The target is hypoxanthine phosphoribosyltransferase from Gemmatimonadota.

Target sequence: MPAGPSYGCRGRHNPPAGPACRCRARHSAWRSGSSREQDSRPLGSDPVPFHPHHYAKGTGVSDIDLAATRNGRLRRVVYSAGEIRRRVSELGREIGEAYAAEDDVLVLGMLKGSFIFVADLVREIPIPIHVDFLVAGSYGKRMTSSGEVRLFYNPQTSIAGRNVILVEDIIDSGNTLLRVLPALQQGEPASLEVCTLLHKRLIRLPKDARWVGFDAPGEFLVGYGLDFGEDFRHLPYIGAM

Starting minibinder: MMTADELYKLAKEFWDDYVAKGKSDNIDVIDNLRRMASLVDEYMAGGYPVSDELLELYEDIKDAIADYES

Computed backbone of the complex, before any changes:
């Protein structure tokens, strides 16, 4: 039995004739953290910015980093969660400075590796933008029995005349970009630029990335969307295996 | 800096898992292979000696990528 008859609807509801509260959603309450730009939560926004398990001030990375190294698979933390947050904020500002607020800007994230970076980055861009995704693994692949391989996550996506920013997690060989950039250019965007979180400097590209988060050292990097066999993708930092 | 033995062990671990899973055409698996090959490329470009074992594994990885891309 549901604990008590829907406490959610007994409060401030005006007695409208319509069942205005038809949402069975309870999970959408404050799980949506996007409302935290100010003092979002009733209590989560008090002077204590976090729950009791909040790590000590000035050391927000240490316990998380140690847990990762105790798994025995990571050799070191390369970029901490704090360093990434700071850099992503800078990138968002730099992108906002490159466009007018009236420009039609579309941020395209490469699934799956860039999804965390995109989620953080777009909330730091101070101008209106749209967000969509690419399924790059399907790009250029042998035709299915239906005869088509789709690049965009959304088959209705059109980039014609838009200012497109392609977002990558890492540019290491550049092979994916060599295939994706020409396909995007065929869509005749008003502009096409690349933003990447990590970049290996030994790579020559047909078009340089306009925004680069960090240098990628010569190690196998995981975390913040980057995986090793699907492992580590969720880590809040970037580590080396 | 990762040693040649350490690089081989990492690449071998991933390759064995890839084979055990039936050489999946999964994009994330292929991206991992690409990133591993790029790391070996960088190591060789740095002038470090590679073992015959690492070179053979590297060629296997490159062949798997080429098959996916064909």
């Amino acid at each position: 039995m549901p604990a008590g008859p829907s406490y959610g609807c007994r409060g401030r509801h005006n007695p409208p004739a319509g069942p205005a509260c038809r949402c069975r959603a309870r999970h959408s309450a404050w799980r949506s953290g996007s409302s935290r730009e100010q003092d979002s939560r009733p209590l989560g926004s008090d002077p204590v910015p976090f729950h009791p398990h909040h790590y000590a001030k000035g050391t927000g990375v240490s316990d998380i980093d140690l847990a990762a190294t105790r798994n025995g698979r990571l050799r070191r933390v390369v970029y901490s969660a704090g360093e990434i947050r700071r850099r992503v904020s800078e990138l968002g500002r730099e992108i906002g400075e490159a466009y007018a607020a009236e420009d039609d800007v579309l941020v395209l994230g490469m699934l799956k590796g860039s999804f965390i970076f995109v989620a953080d980055l777009v909330r730091e861009i101070p101008i209106p933008i749209h967000v969509d995704f690419l399924v790059a693994g399907s790009y250029g692949k042998r035709m299915t029995s239906s005869g088509e391989v789709r690049l965009f996550y959304n088959p209705q996506t059109s980039i014609a005349g838009r200012n497109v920013i392609l977002v990558e997690d890492i540019i290491d060989s550049g092979n994916t970009l060599l295939r994706v950039l020409p396909a995007l250019q065929q869509g005749e965007p008003a502009s096409l630029e690349v933003c990447t979180l990590l970049h290996k400097r030994l790579i020559r590209l047909p078009k340089d990335a306009r925004w680069v988060g960090f240098d990628a050292p010569g190690e196998f990097l995981v975390g913040y969307g980057l995986d090793f066999g699907e492992d580590f993708r969720h880590l809040p930092y970037i580590g080396a295996m | 800096m990762m040693t040649a033995d350490e690089l081989y062990k990492l690449a071998k671990e991933f390759w064995d898992d890839y084979v055990a899973k039936g050489k999946s055409d999964n994009i994330d698996v292929i991206d991992n292979l690409r990133r591993m090959a790029s790391l070996v490329d960088e190591y060789m470009a740095g002038g470090y000696p590679v073992s015959d074992e690492l070179l053979e594994l590297y060629e296997d990885i490159k062949d798997a990528i080429a098959d996916y891309e064909s």

All structures and binding effects here are model predictions, and none is an experimental finding.

Trial 1, I27V with M36A, on the target: a large impairment is predicted. In the reference, here the starting design, I27 of helix 2 rests against target A136 and G137, and M36 of the same helix against target F220. The variant cannot be docked reliably. Both swaps shorten a nonpolar side chain, so lost packing is a plausible cause.

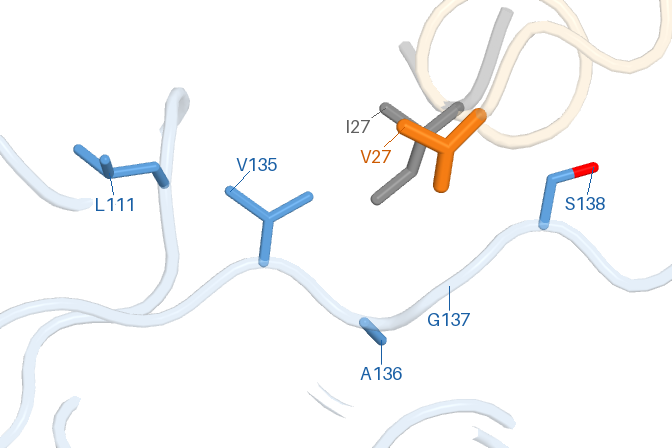
I27V near target A136 and G137, with the old side chain gray, the new one orange and target residues blue. The close-ups each come from a single predicted structure, whose polar contacts are dashed; the text follows the consensus of the predictions, so the two can differ.

Under L39Y and E69K in trial 2, predicted affinity moves sharply downward. L39 in helix 2 lies across target G218, E219 and F220, while E69 in helix 3 forms a salt bridge with target R179. The new complex is too uncertain to interpret. Tyrosine may crowd the first site, and lysine would face a positive charge at the second.

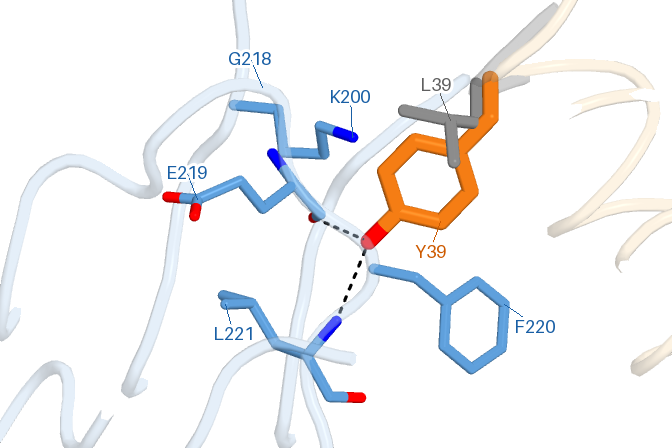
L39Y beside target G218, E219 and F220.

Trial 3 sets the E13Y, F14Y, M36I variant against the reference, and its modelled binding is far inferior. In helix 1, E13 pairs with target R73 and F14 touches target F228. The swaps remove that charge, add a hydroxyl to the ring and put a branched side chain where M36 meets target F220. No dependable placement emerges, and any of the three could be responsible.

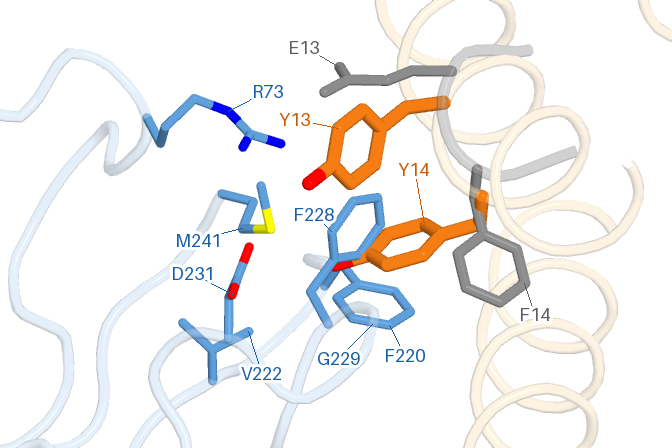
F14Y and E13Y near target R73 and F228, with the variant overlaid on the earlier pose.

Trial 4, M2I, L39F and D67E: a steep predicted loss. M2 in the N-terminal loop gives up faint contact with target R75 and M241, as does D67 in helix 3 with target R142. F39 keeps target G218 and E219 but loses F220. Binder D28 also loses its salt bridge to target R233, and binder N32 its hydrogen bond to target D227. As with tyrosine, a ring may fit position 39 less well than leucine.

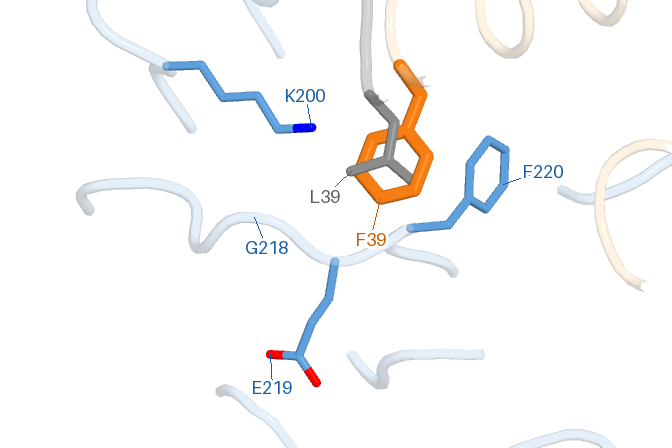
L39F with target K200, G218, E219 and F220.

With E6S, I27L and R35Q in trial 5, expected affinity drops a long way. E6 in helix 1 pairs with target R75. R35 in helix 2 lies along target F220 and hydrogen-bonds to the backbone of target L221 and D227. Serine has no charge, glutamine lacks arginine's reach, and leucine reshapes the contact near target G137. The model cannot settle on a complex, so their separate effects stay unknown.

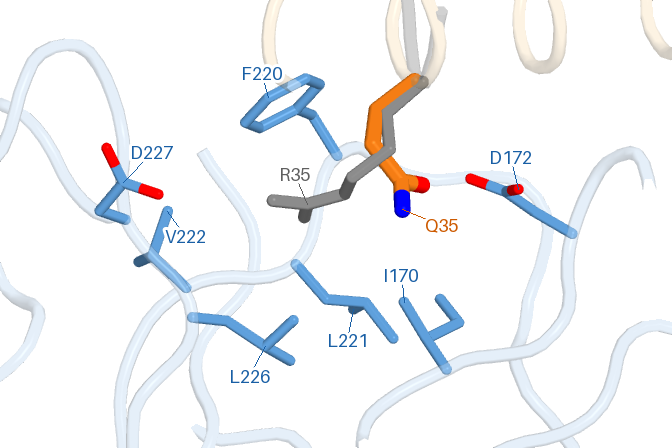
R35Q near target F220, L221 and D227, superposed on the earlier pose.

The trial 6 variant, L10F, R35S and D67Y, is predicted to bind far less well than the reference. L10 in helix 1 sits against target F220, F228 and M241, whereas D67 only grazes the target. Again no trustworthy arrangement appears. Serine is probably too short to replace the backbone bonds of R35, though either added ring could also interfere.

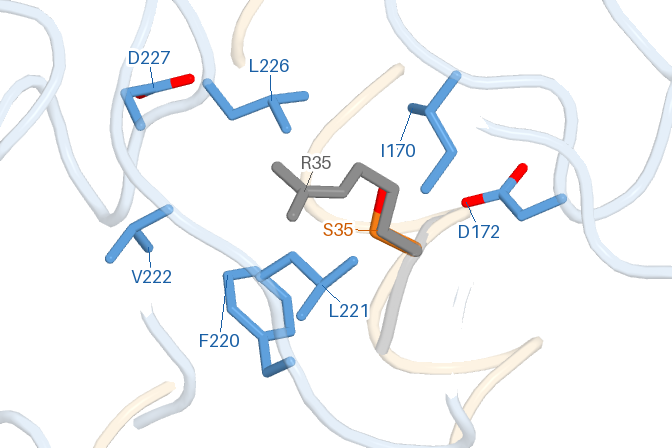
R35S near target F220, L221 and D227, overlaid on the earlier pose.

Trial 7, S38D with D41E, on the target: a predicted improvement. Both are in helix 2. S38 only brushes target D172, S173 and K200, and D38 sits near the like-charged D172. Position 41 makes no lasting contact in either form. Elsewhere, binder K21 and I27 gain hydrogen bonds to the backbone of target G229 and A136, respectively, while binder D28 loses its salt bridge to target K112 and some packing by L10 and L39 goes. The contacts at the swapped positions do not explain the gain. This variant becomes the reference.

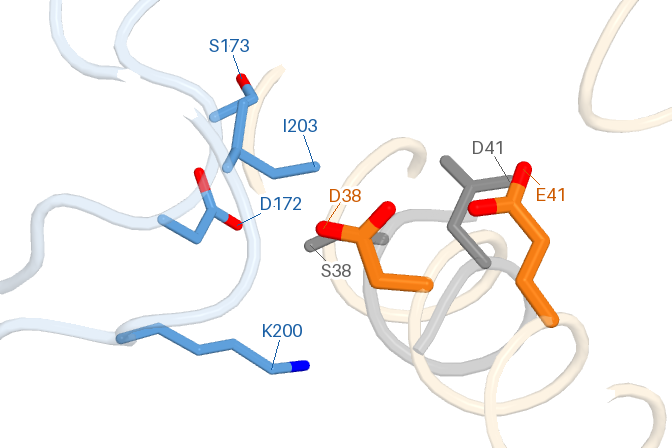
S38D and D41E with target D172, S173, K200 and I203.

Under E6K, L10M and R35G in trial 8, computed affinity falls steeply. In the reference, E6 pairs with target R75 and L10 touches target F228 and M241. R35 lies against target I170, D172 and F220 and bonds to the L221 backbone. The variant has no credible docked position. Charge reversal at 6 is a likely cost, as is glycine at 35, which removes the side chain and tends to weaken a helix.

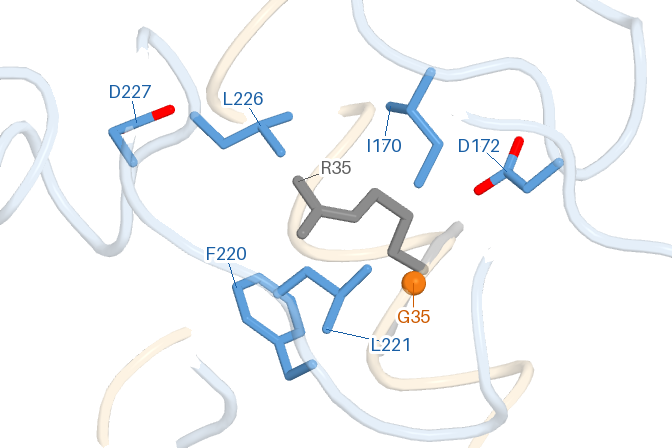
R35G near target I170, D172, F220 and L221, placed on the earlier pose.

Trial 9 compares E13D, D25N and M36T with the reference, and predicted binding is much poorer. Aspartate shortens the reach of E13 toward target R73 and F228. Asparagine neutralizes loop residue D25, which pairs with target R150. Threonine puts a small polar group where M36 meets target F220. Each could matter, but the modelled complex is too uncertain to tell.

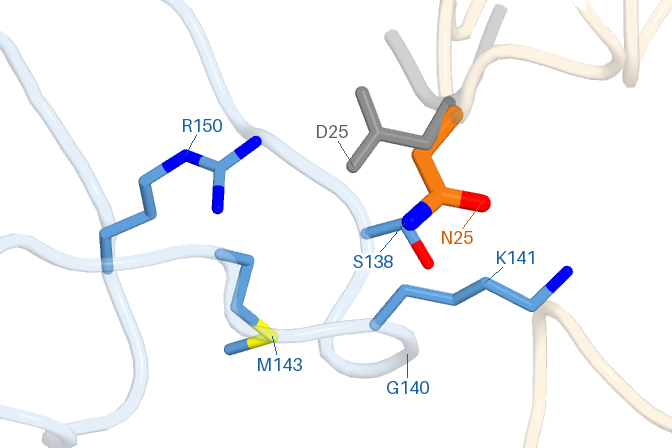
D25N near target K141 and R150, superposed on the earlier pose.

Trial 10, E6K with F14H: a large impairment in the model. K6 now faces target R75 with the same charge, replacing a salt bridge. H14 keeps contact with target F228 and adds F220, but the binder moves, and its L10 and E13 both come away from F228. Binder D28 regains target K112, though it also nears the acidic target E230. Repulsion at 6 and a more polar ring at 14 are both plausible costs.

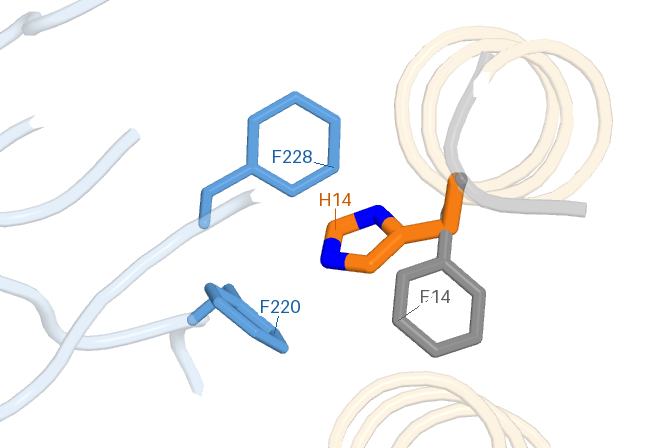
F14H against target F220 and F228.

With M2V, E13Q and N26L in trial 11, predicted affinity moves far downward. V2 keeps the contact with target R75, and loop position 26 remains marginal near target A136. Q13 still touches target F228 but has no salt bridge to R73, and binder N32 loses contact with target F220. The missing charge pair is the clearest suspect, although it is not tested alone.

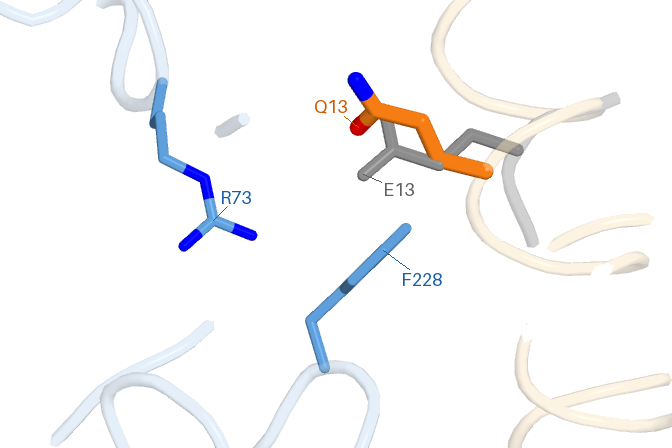
E13Q beside target R73 and F228.

The trial 12 variant, S24T, M44L and A64V, is set against the reference, and its computed binding is superior. These positions, in a loop, helix 2 and helix 3, make no persistent target contact before or after. The binder nevertheless resettles. E6 gains packing against target R75 and L10 against target F220, and Y18 replaces K21 in bonding to the target G229 backbone, while M2 and E13 lose some packing. The effect is presumably indirect, perhaps through the binder's own fold. All three swaps enter the reference.

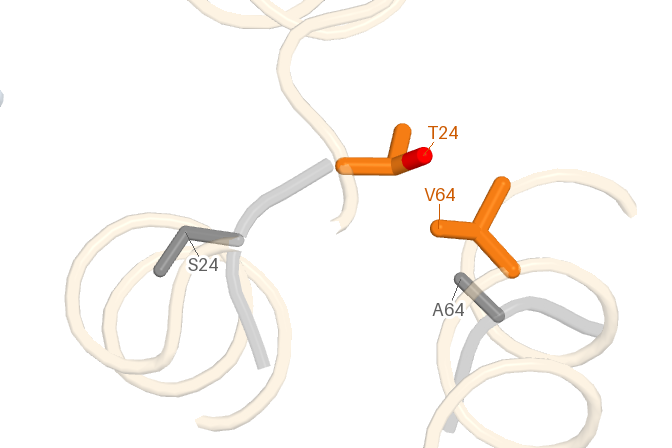
S24T and A64V, with no target residue near enough to draw.

Trial 13, D25G, E42F and S70Q, on the target: a large predicted impairment. E42 in helix 2 pairs with target K200 and touches L202, whereas F42 reaches only target G218. G25 trades a faint contact with target K141 for others with S138 and Y139, and terminal residue 70 loses its slight touch on target G140. Binder Y18 also leaves target G229. The lost salt bridge or a loop loosened by glycine might contribute.

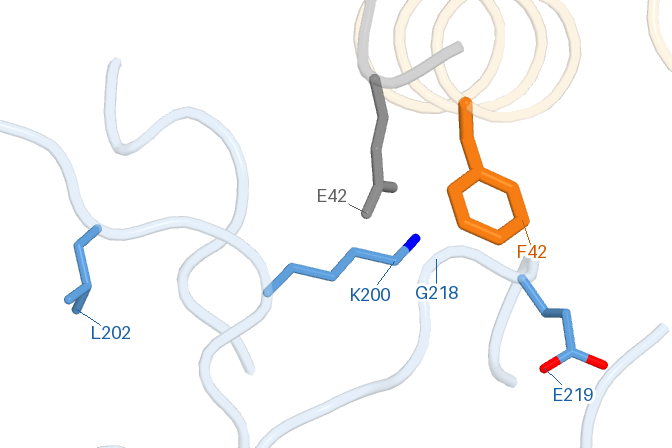
E42F with target K200, L202, G218 and E219.

Under I27A, N32Y and D38E in trial 14, modelled affinity declines sharply. I27 rests on target G137. N32 in helix 2 hydrogen-bonds to target D227 and the G229 backbone, and D38 in this reference bonds to target S173. No reliable complex forms in the prediction. Alanine would cover less surface, and the larger tyrosine and glutamate may not fit these short-range polar contacts.

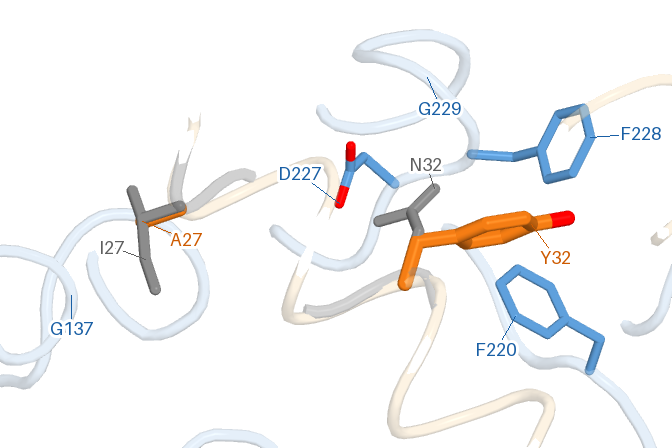
N32Y and I27A near target G137, D227 and G229, overlaid on the earlier pose.

Trial 15 sets M36F, E42F and S70Q against the reference, and predicted binding is stronger. F36 touches target F220 and F228 as methionine does, now offering a ring to two aromatic partners. F42 gives up the salt bridge but lies against target K200, L202 and G218. Q70 makes no lasting contact, and binder R35 gains target L226. Trial 13 differs only in having D25G in place of M36F, so losing the K200 bridge is tolerable in this setting. The contrast could reflect a benefit from F36, harm from G25, or both. This variant is the new reference.

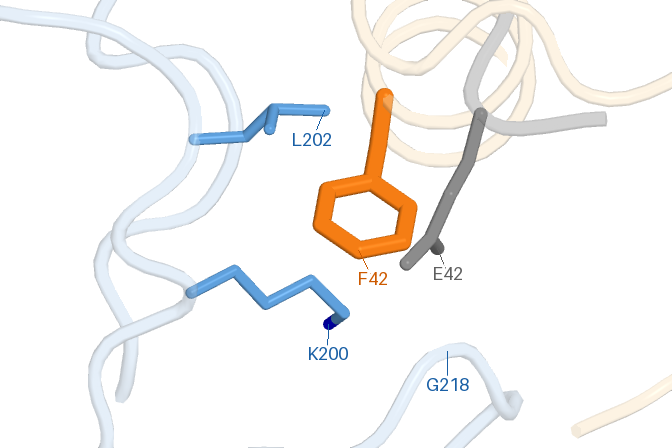
E42F among target K200, L202 and G218.

Trial 16, F14Y with D38T: a heavy predicted loss. F14 lies against target F228, and D38 touches target D172 and bonds to S173. The variant cannot be placed with confidence. A hydroxyl may be unwelcome on the ring at 14, and threonine may miss the S173 bond, but neither explanation is isolated.

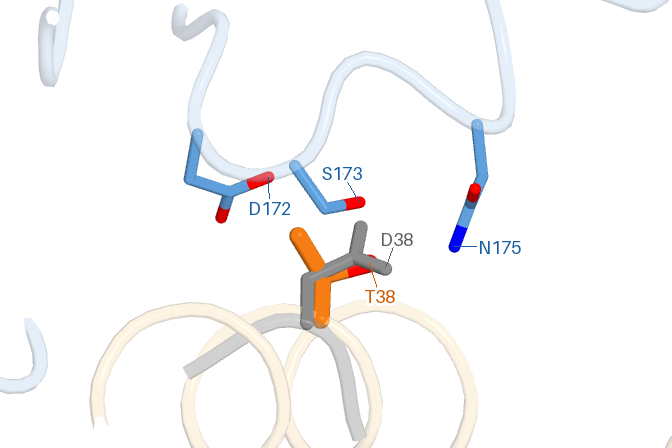
D38T near target D172, S173 and N175, placed on the earlier pose.

With L10F, Y68F and E69R in trial 17, expected affinity moves far downward. F10 keeps target F220, F228 and M241 as partners. In helix 3, F68 only skims target K141, against which tyrosine rests firmly, and R69 loses the salt bridge to target R179. The binder shifts, undoing hydrogen bonds from M2 to target G218 and from Y18 to target G229. Charge reversal is a likely cost, and extra bulk at 10 may add to the displacement.

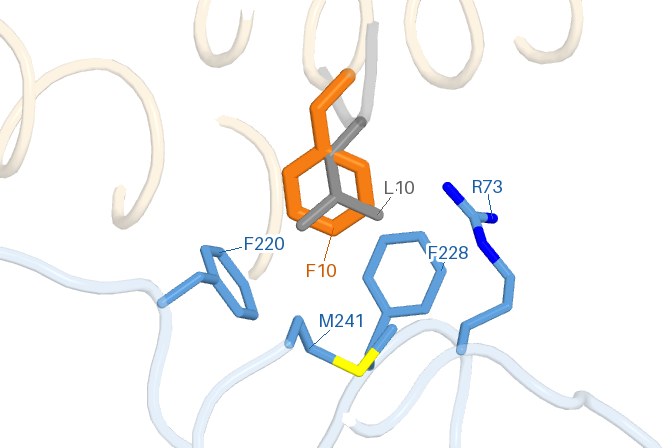
L10F with target R73, F220, F228 and M241.

The trial 18 variant, F36L, L39I and A45F, is compared with the reference, and its predicted binding is inferior. All three lie in helix 2. L36 keeps target F220 but loses F228, I39 keeps F220 but loses target G218 and E219, and F45 lacks alanine's contact with target L202. The binder moves, and its M1 and M2 lose contacts with G218. Reduced packing along this helix probably explains the decline.

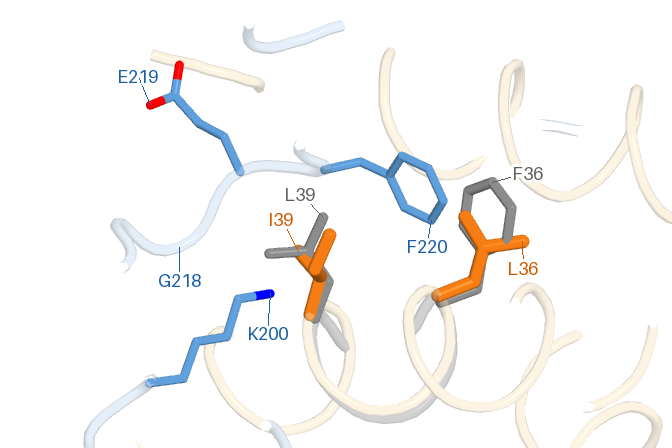
L39I and F36L near target G218, E219 and F220, with the old binder overlaid on the new pose.

The best design overall comes from trial 15 and carries S24T, M36F, S38D, D41E, E42F, M44L, A64V and S70Q. Its interface is modelled with confidence, and it is predicted to bind far better than the start.

Final sequence: MMTADELYKLAKEFWDDYVAKGKTDNIDVIDNLRRFADLVEFYLAGGYPVSDELLELYEDIKDVIADYEQ

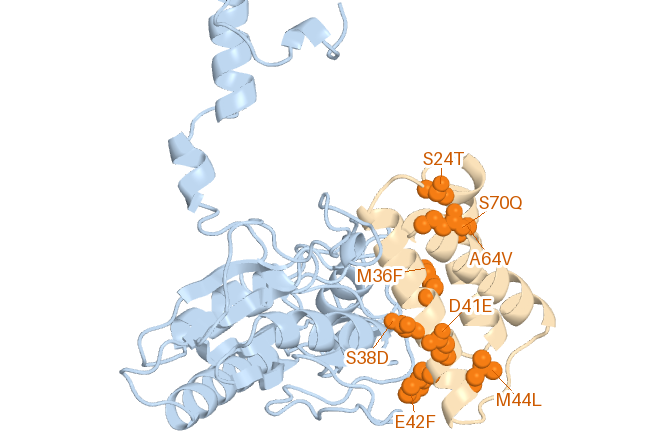
The final complex, with the target pale blue, the binder pale orange and side chains that differ from the start as orange spheres.

The predictions favor a binder that covers target F220 and F228 with nonpolar side chains: leucine at 10 and 39, and phenylalanine at 14 and 36. Binder I27 covers target G137, while F42 and the small A45 extend the packing to target L202. The favored polar contacts come from R35 to the backbone of target L221 and D227, N32 to target D227 and G229, Y18 to the G229 backbone and D38 to target S173. Acidic side chains suit the surrounding positive charges, with E6 meeting target R75, E13 meeting R73, D28 meeting K112 and E69 meeting R179.

Every trial combines swaps, so these preferences are inferences. The predictions argue against reversing the charge at 6 or 69, neutralizing 13, shortening R35, placing small or branched residues at 36, adding polarity at 14 or putting rings at 10 or 39. They also leave room for modest changes away from the interface, which may help the binder seat itself on the target.